# A helical minibinder against ribosome-binding factor A

A histidine stands near the end of the target's last helix, beside a run of isoleucines. It marks one edge of a site on ribosome-binding factor A from Mycoplasmatota that extends across neighbouring strands to another helix. The binder is a 68-residue, two-helix miniprotein. Every structure and binding outcome here is computed, not measured.

Target sequence: MPKISIQKKESYYHQLIAQIINENLSEKFEVSVTAVKLSNDGSHLRVYFSFLKNDKKSLEYLENAKGFIKHKLAQQSTTYKVPELHFELDTVAKEVEKIDKLIKKIHQNDKKENQ

Starting binder: MRFKFIKKFIKHQIKLAKKAEELIKELLKRGNEELAKKVMEIYKKIVKRIRKTFRIMANIKKQRKQKD

Co-folded model of the target and the binder:
Amino acid sequence: MPKISIQKKESYYHQLIAQIINENLSEKFEVSVTAVKLSNDGSHLRVYFSFLKNDKKSLEYLENAKGFIKHKLAQQSTTYKVPELHFELDTVAKEVEKIDKLIKKIHQNDKKENQ
Amino acid sequence: MRFKFIKKFIKHQIKLAKKAEELIKELLKRGNEELAKKVMEIYKKIVKRIRKTFRIMANIKKQRKQKD
Repeated sequence: MPKISIQKKESYYHQLIAQIINENLSEKFEVSVTAVKLSNDGSHLRVYFSFLKNDKKSLEYLENAKGFIKHKLAQQSTTYKVPELHFELDTVAKEVEKIDKLIKKIHQNDKKENQ
Repeated sequence: MRFKFIKKFIKHQIKLAKKAEELIKELLKRGNEELAKKVMEIYKKIVKRIRKTFRIMANIKKQRKQKD
């Protein structure tokens, strides 16, 4: 469909992938799809995940389940060809935690200097 | 269906957004505008993720009611 924007396709896939995971994987697996990014030509989709525990092992499990996710997406998609999926970790929480630790270290030095 | 984990992640994202806001205020007080700008961009990402997650949960809920 020539007038459907990349943003609309992106939102569509985000919704479907989150739904597939929520219905089929989330009972055994604490994961959320936090963001997706569709390439400009629509052929590649980056899928960002946040996990409550064990980021590396959880991502590996999802990589092993990618075929299942692709199959479900193909069954439920009524639009064009399913894009190639690339699974990545969402680093936003780590970024905030890193800066928080830096500020806490600065606060510790301030207390030492005032005492 | 189960939204327990989605709600749990939303609560974590809200706490993370509040933490980012605190960090921005502290960095501005210390005059570190450059790092404060970085945290502002992270804050915008968190807010966007919160909004999108709410929308996804609401849409899944609507679709299940329409199937019934």

Each mutant is built from the incumbent, the best design so far, and compared with it. Mutations are always in the binder.

## Phe5 to Ser

With Phe5 to Ser, the binder is predicted to bind about as before. Early in the first helix, Phe5 rests against the target's Ser26 and Glu30, whereas serine only grazes that loop. The binder's Arg2 and Ile6 pick up target Asn22, which may compensate. The starting design stays.

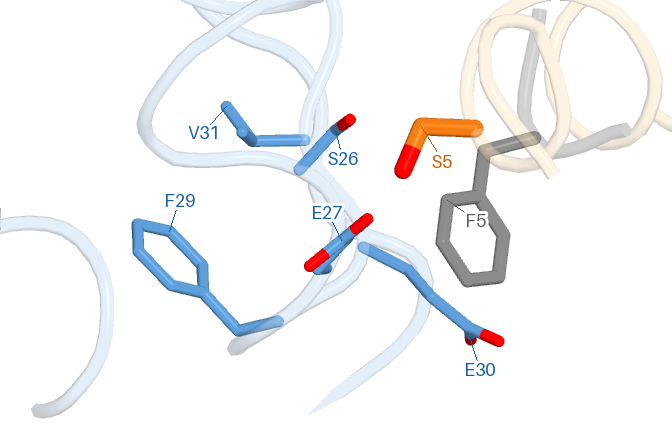
Phe5 to Ser near target Ser26, Phe29, Glu30 and Val31, with the old side chain gray, the new one orange and target residues blue. The close-ups each come from a single predicted structure, whose polar contacts are dashed; the text counts only contacts that most of the models share.

## Leu23 to Tyr, Gln63 to Ile, Lys67 to Gln

Once these mutations are introduced, the predicted interaction strengthens. Tyr23, in the first helix, keeps leucine's contacts with target Ile99, Asp100 and Ile103 and adds a hydrogen bond to Asp100. Position 63 still only brushes target Gln19, and position 67 has no lasting contact. Elsewhere, the binder's Lys45 gains a salt bridge to Glu95.

A ring that covers isoleucines while offering a hydroxyl to aspartate is a plausible explanation, but no mutant isolates it. All three mutations carry forward.

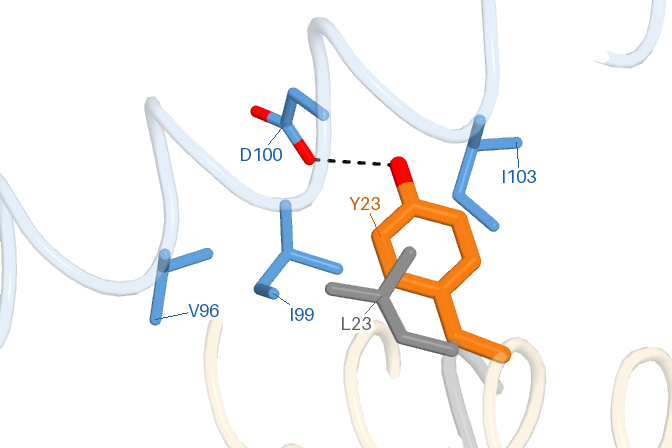
Leu23 to Tyr beside target Val96, Ile99, Asp100 and Ile103.

## Tyr23 to Arg, Ile42 to Trp, Arg49 to Leu

With these in place, the binder is predicted to underperform the incumbent badly, and no reliable complex emerges. In the incumbent, Tyr23 bonds to target Asp100, while on the second helix Ile42 lies against Glu95 and Ile99 and Arg49 pairs with Asp90. Crowding by tryptophan or the loss of either polar link could be responsible.

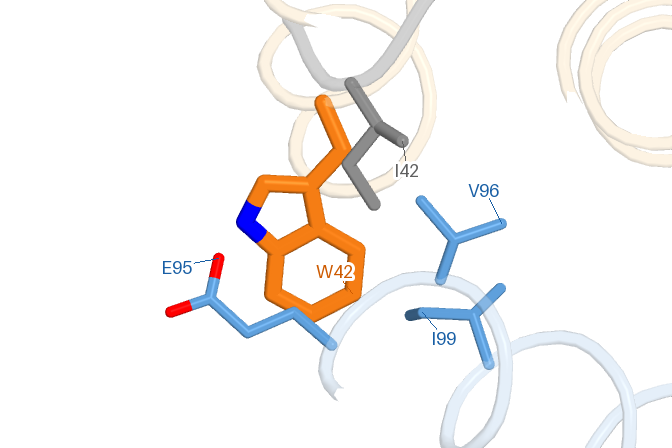
Ile42 to Trp near target Glu95, Val96 and Ile99.

## Lys19 to Arg

Lys19 to Arg is computed to be roughly affinity-neutral. Both side chains reach from the first helix to form a salt bridge with target Asp100, suggesting that either positive group serves. Lys19 stays.

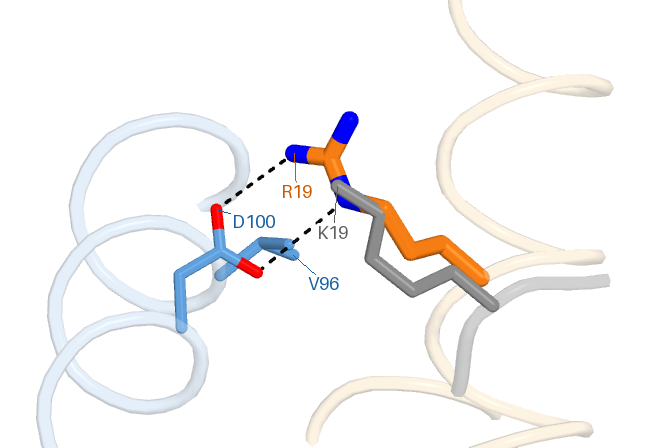
Lys19 to Arg beside target Val96 and Asp100.

## Leu27 to His, Val39 to Leu, Arg64 to Lys

With these mutations, the binder is expected to bind far less avidly, and its placement is uncertain. Leu27 and Val39 had covered target Ile103 and Ile99 respectively, while Arg64 only skimmed Asn22. A polar histidine or a bulkier leucine may fit the isoleucine patch poorly, though their effects cannot be separated.

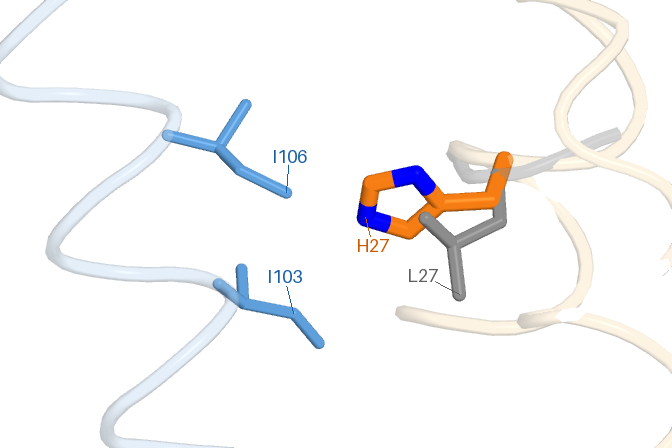
Leu27 to His near target Ile103 and Ile106.

## Tyr23 to Arg

Once Tyr23 to Arg is introduced alone, the modelled interaction weakens sharply. Arginine makes a salt bridge with target Asp100 and still touches Ile103, but gives up Ile99. Leucine and tyrosine both reach Ile99, so nonpolar coverage seems to matter more here than another charge pair. This mutation could by itself explain much of the earlier loss with Trp42 and Leu49.

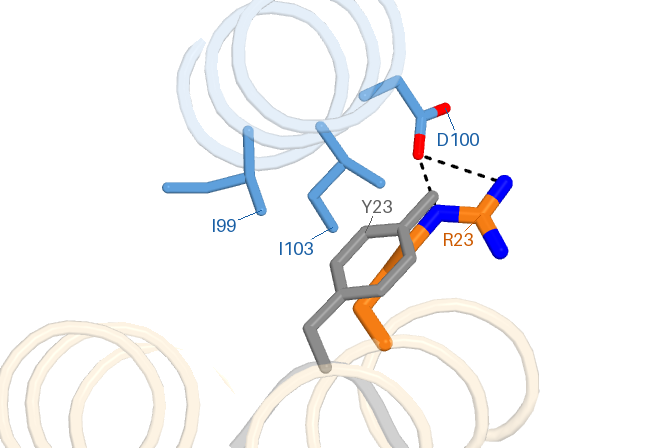
Tyr23 to Arg beside target Ile99, Asp100 and Ile103.

## Glu26 to Leu, Ile42 to Arg, Ile63 to Tyr

With these in place, the binder falls far behind the incumbent in the prediction and has no dependable docked arrangement. Leucine cannot replace Glu26's hydrogen bond to target His107. Arginine puts a charge where Ile42 met Ile99, albeit near Glu95, and tyrosine adds bulk at a faint contact with Gln19. Any of these could contribute.

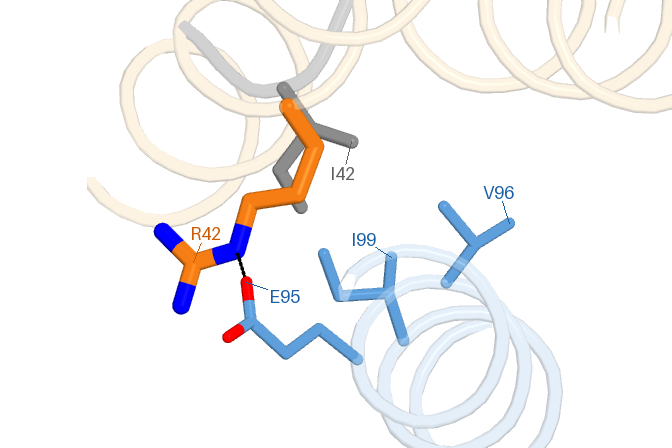
Ile42 to Arg near target Glu95, Val96 and Ile99.

## Ile46 to Met

Ile46 to Met is predicted to reduce affinity. Midway along the second helix, methionine keeps the contact with target Val92 and also reaches Val96. Far away, the binder's Arg2 trades its salt bridge with Glu27 for hydrogen bonds to the target backbone. The contacts do not clearly explain the loss, although the more rigid isoleucine may be cheaper to hold in place.

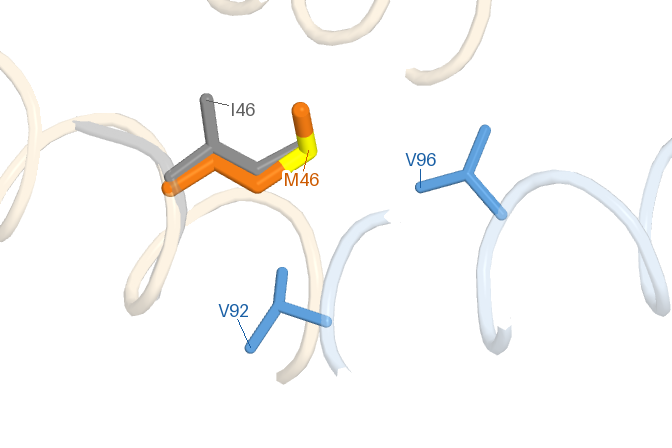
Ile46 to Met beside target Val92 and Val96.

## Phe5 to Tyr, Arg49 to Pro, Ile56 to Val

With these mutations, the binder is predicted to bind less avidly. Tyr5 hydrogen-bonds to target Ser50 and the backbone of Phe51. Pro49, however, loses the Asp90 salt bridge and the Val92 contact, and proline tends to disturb helices. Val56 keeps target His14 and Gln15 but no longer reaches Ala18. The losses on the second helix may outweigh whatever tyrosine offers.

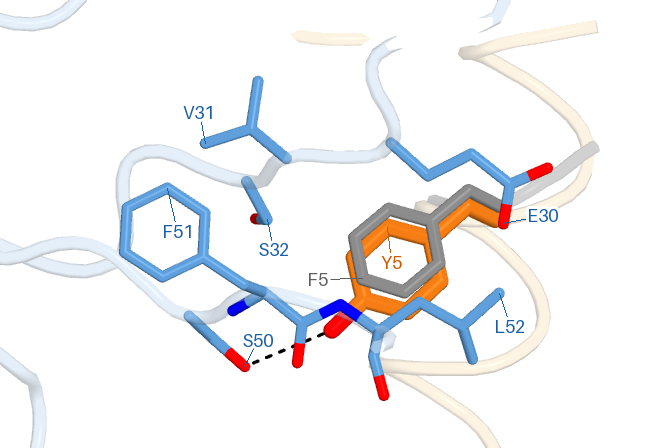
Phe5 to Tyr near target Glu30, Ser32, Ser50, Phe51 and Leu52.

## Lys45 to Val, Arg49 to His, Ile56 to Thr

Once these mutations are introduced, the computed interaction weakens greatly. Val45 still touches target Val92 but cannot pair with Glu95. His49 retains Thr34 and loses Asp90 and Val92. Thr56 hydrogen-bonds to Gln15 but gives up isoleucine's nonpolar contacts along that target helix. Removing the charges that face this acidic patch is a likely contributor, alongside the lost packing.

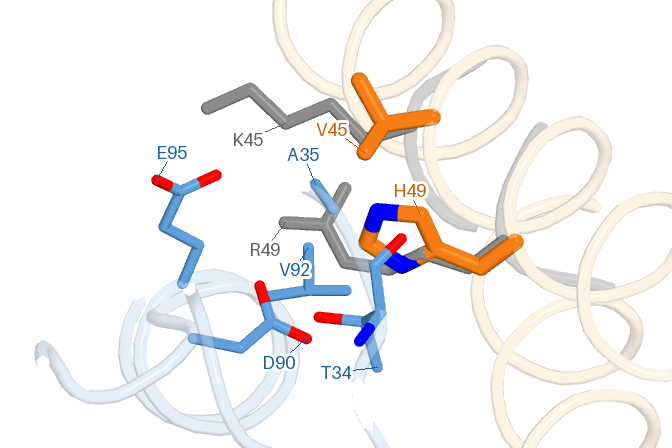
Arg49 to His and Lys45 to Val near target Thr34, Asp90, Val92 and Glu95.

## Arg49 to Ala

With Arg49 to Ala in place, the binder is predicted to underperform the incumbent. Arginine lies along target Thr34 and Val92 and ends in a salt bridge to Asp90; alanine makes only a faint contact with Thr34. This single mutation shows that the side chain matters in the model, probably for both its reach and its charge.

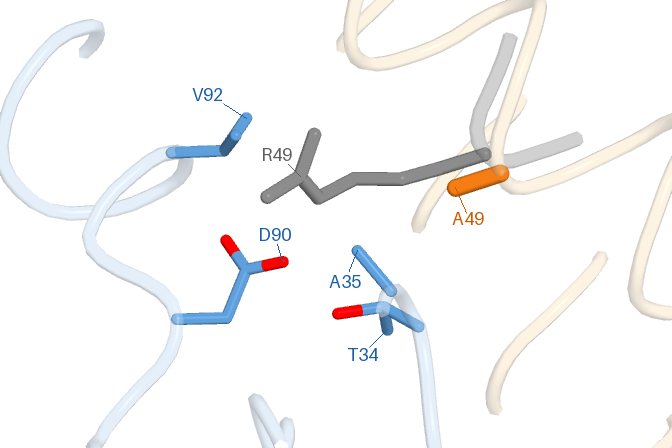
Arg49 to Ala beside target Thr34, Ala35, Asp90 and Val92.

## Phe5 to Val, Ile42 to Arg, Arg49 to Leu

This combination is predicted to reduce affinity steeply, with no trustworthy bound structure. It removes the ring lying against target Glu30 and Val31, the nonpolar partner of Ile99 at position 42, and the charge facing Asp90. Losing Arg49 is already known to cost in the predictions, but the others may add to the damage.

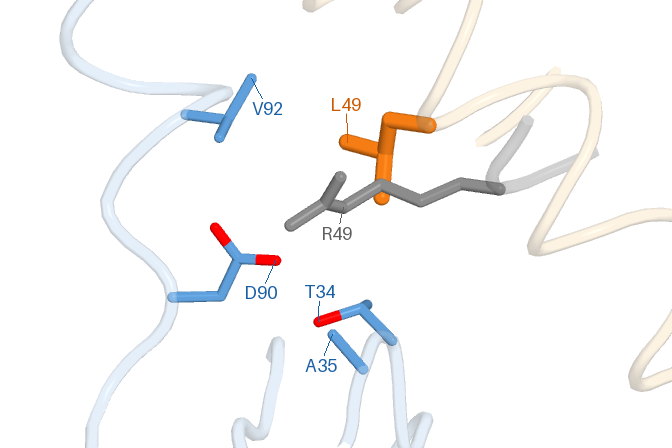
Arg49 to Leu near target Thr34, Ala35, Asp90 and Val92.

## Ile60 to Leu

With Ile60 to Leu, the binder is expected to bind more avidly. Late in the second helix, isoleucine touches target Gln19, whereas leucine spreads across Ala18, Gln19 and Asn22. Branching farther from the backbone probably fits this surface better, and leucine also favors helices. The gain comes despite the loss of a backbone hydrogen bond between the binder's Ile56 and target Gln15. Leu60 joins the incumbent.

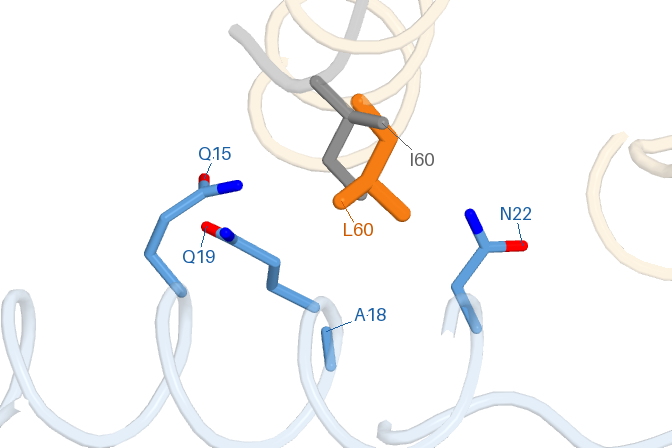
Ile60 to Leu beside target Gln15, Ala18, Gln19 and Asn22.

## Lys19 to His, Tyr23 to Phe, Thr53 to Asp

Once these are introduced, the predicted interaction weakens drastically and the binding geometry is left in doubt. Mostly neutral histidine is a poor substitute in Lys19's salt bridge, and phenylalanine lacks Tyr23's hydroxyl, so both links to target Asp100 are at risk. Asp53 also brings a charge close to target Ser32 and Thr34. The blame cannot be apportioned.

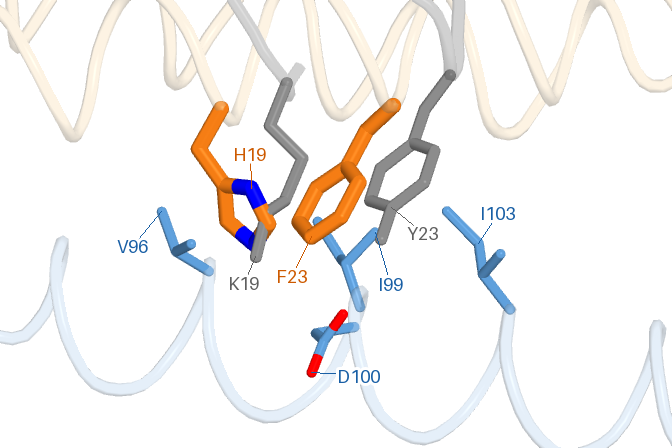
Tyr23 to Phe and Lys19 to His near target Ile99, Asp100 and Ile103.

## Thr53 to Asn

With Thr53 to Asn in place, the modelled binder trails the incumbent. Threonine only grazes target Ser32 and Thr34, while asparagine hydrogen-bonds to Ser32. Meanwhile the binder's Phe5 loses Ser32, and Phe9 shifts from Thr34 toward Glu30 and Val31. The new bond may come at the price of displacing these rings.

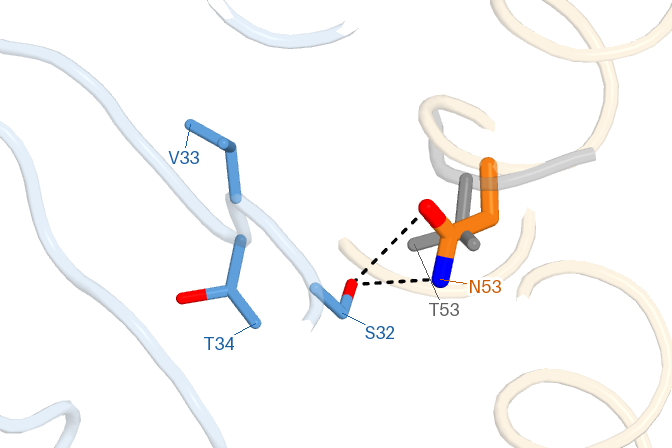
Thr53 to Asn beside target Ser32, Val33 and Thr34.

## Phe9 to Ala, Arg49 to Lys, Leu60 to Gln

Together, these mutations are computed to be strongly affinity-reducing, and the complex cannot be modelled with confidence. Alanine removes the ring that lay on target Thr34 and Ser50, and glutamine makes position 60 polar where leucine covered Ala18. Lysine keeps the charge facing Asp90 with less reach. Whether it alone could replace Arg49 remains open.

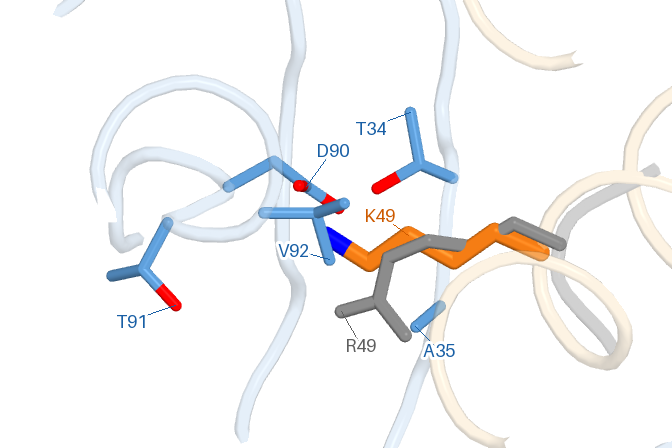
Arg49 to Lys, with the mutant laid onto the earlier design's pose, near target Thr34, Asp90 and Val92.

## What the predictions favor for this target

The best design carries Leu23 to Tyr, Ile60 to Leu, Gln63 to Ile and Lys67 to Gln. It is predicted to bind far better than the start, with a confidently modelled interface.

Final binder: MRFKFIKKFIKHQIKLAKKAEEYIKELLKRGNEELAKKVMEIYKKIVKRIRKTFRIMANLKKIRKQQD

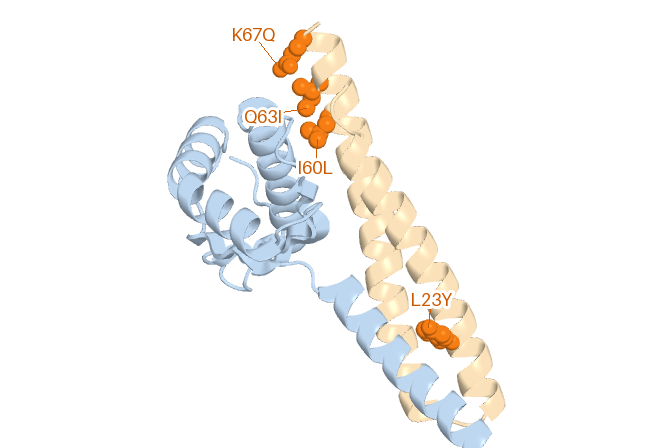
The final complex, with the target pale blue, the binder pale orange and side chains that differ from the start as orange spheres.

Along the target's last helix, the predictions favor nonpolar coverage bordered by polar partners. The binder's Tyr23, Leu27, Val39 and Ile42 cover Ile99 and Ile103, and Ile46 meets Val92. Asp100 takes a hydrogen bond from Tyr23 and a positive charge, lysine or arginine, from position 19. Arg49 pairs with target Asp90, Lys45 with Glu95, Glu26 with His107 and Arg30 with Asp110.

Elsewhere, the binder's Phe5 and Phe9 lie across the strands, although the starting design tolerates serine at position 5. Ile56 and Leu60 supply aliphatic contacts to the target helix bearing Gln15 and Ala18.

Single mutants argue against arginine at 23, methionine at 46, alanine at 49 and asparagine at 53. Replacing Phe9, Glu26, Leu27, Val39, Ile42, Lys45 or Ile56 looks risky, but only on the evidence of combined mutations. Above all, the predictions discourage giving up nonpolar fit to gain a salt bridge or hydrogen bond.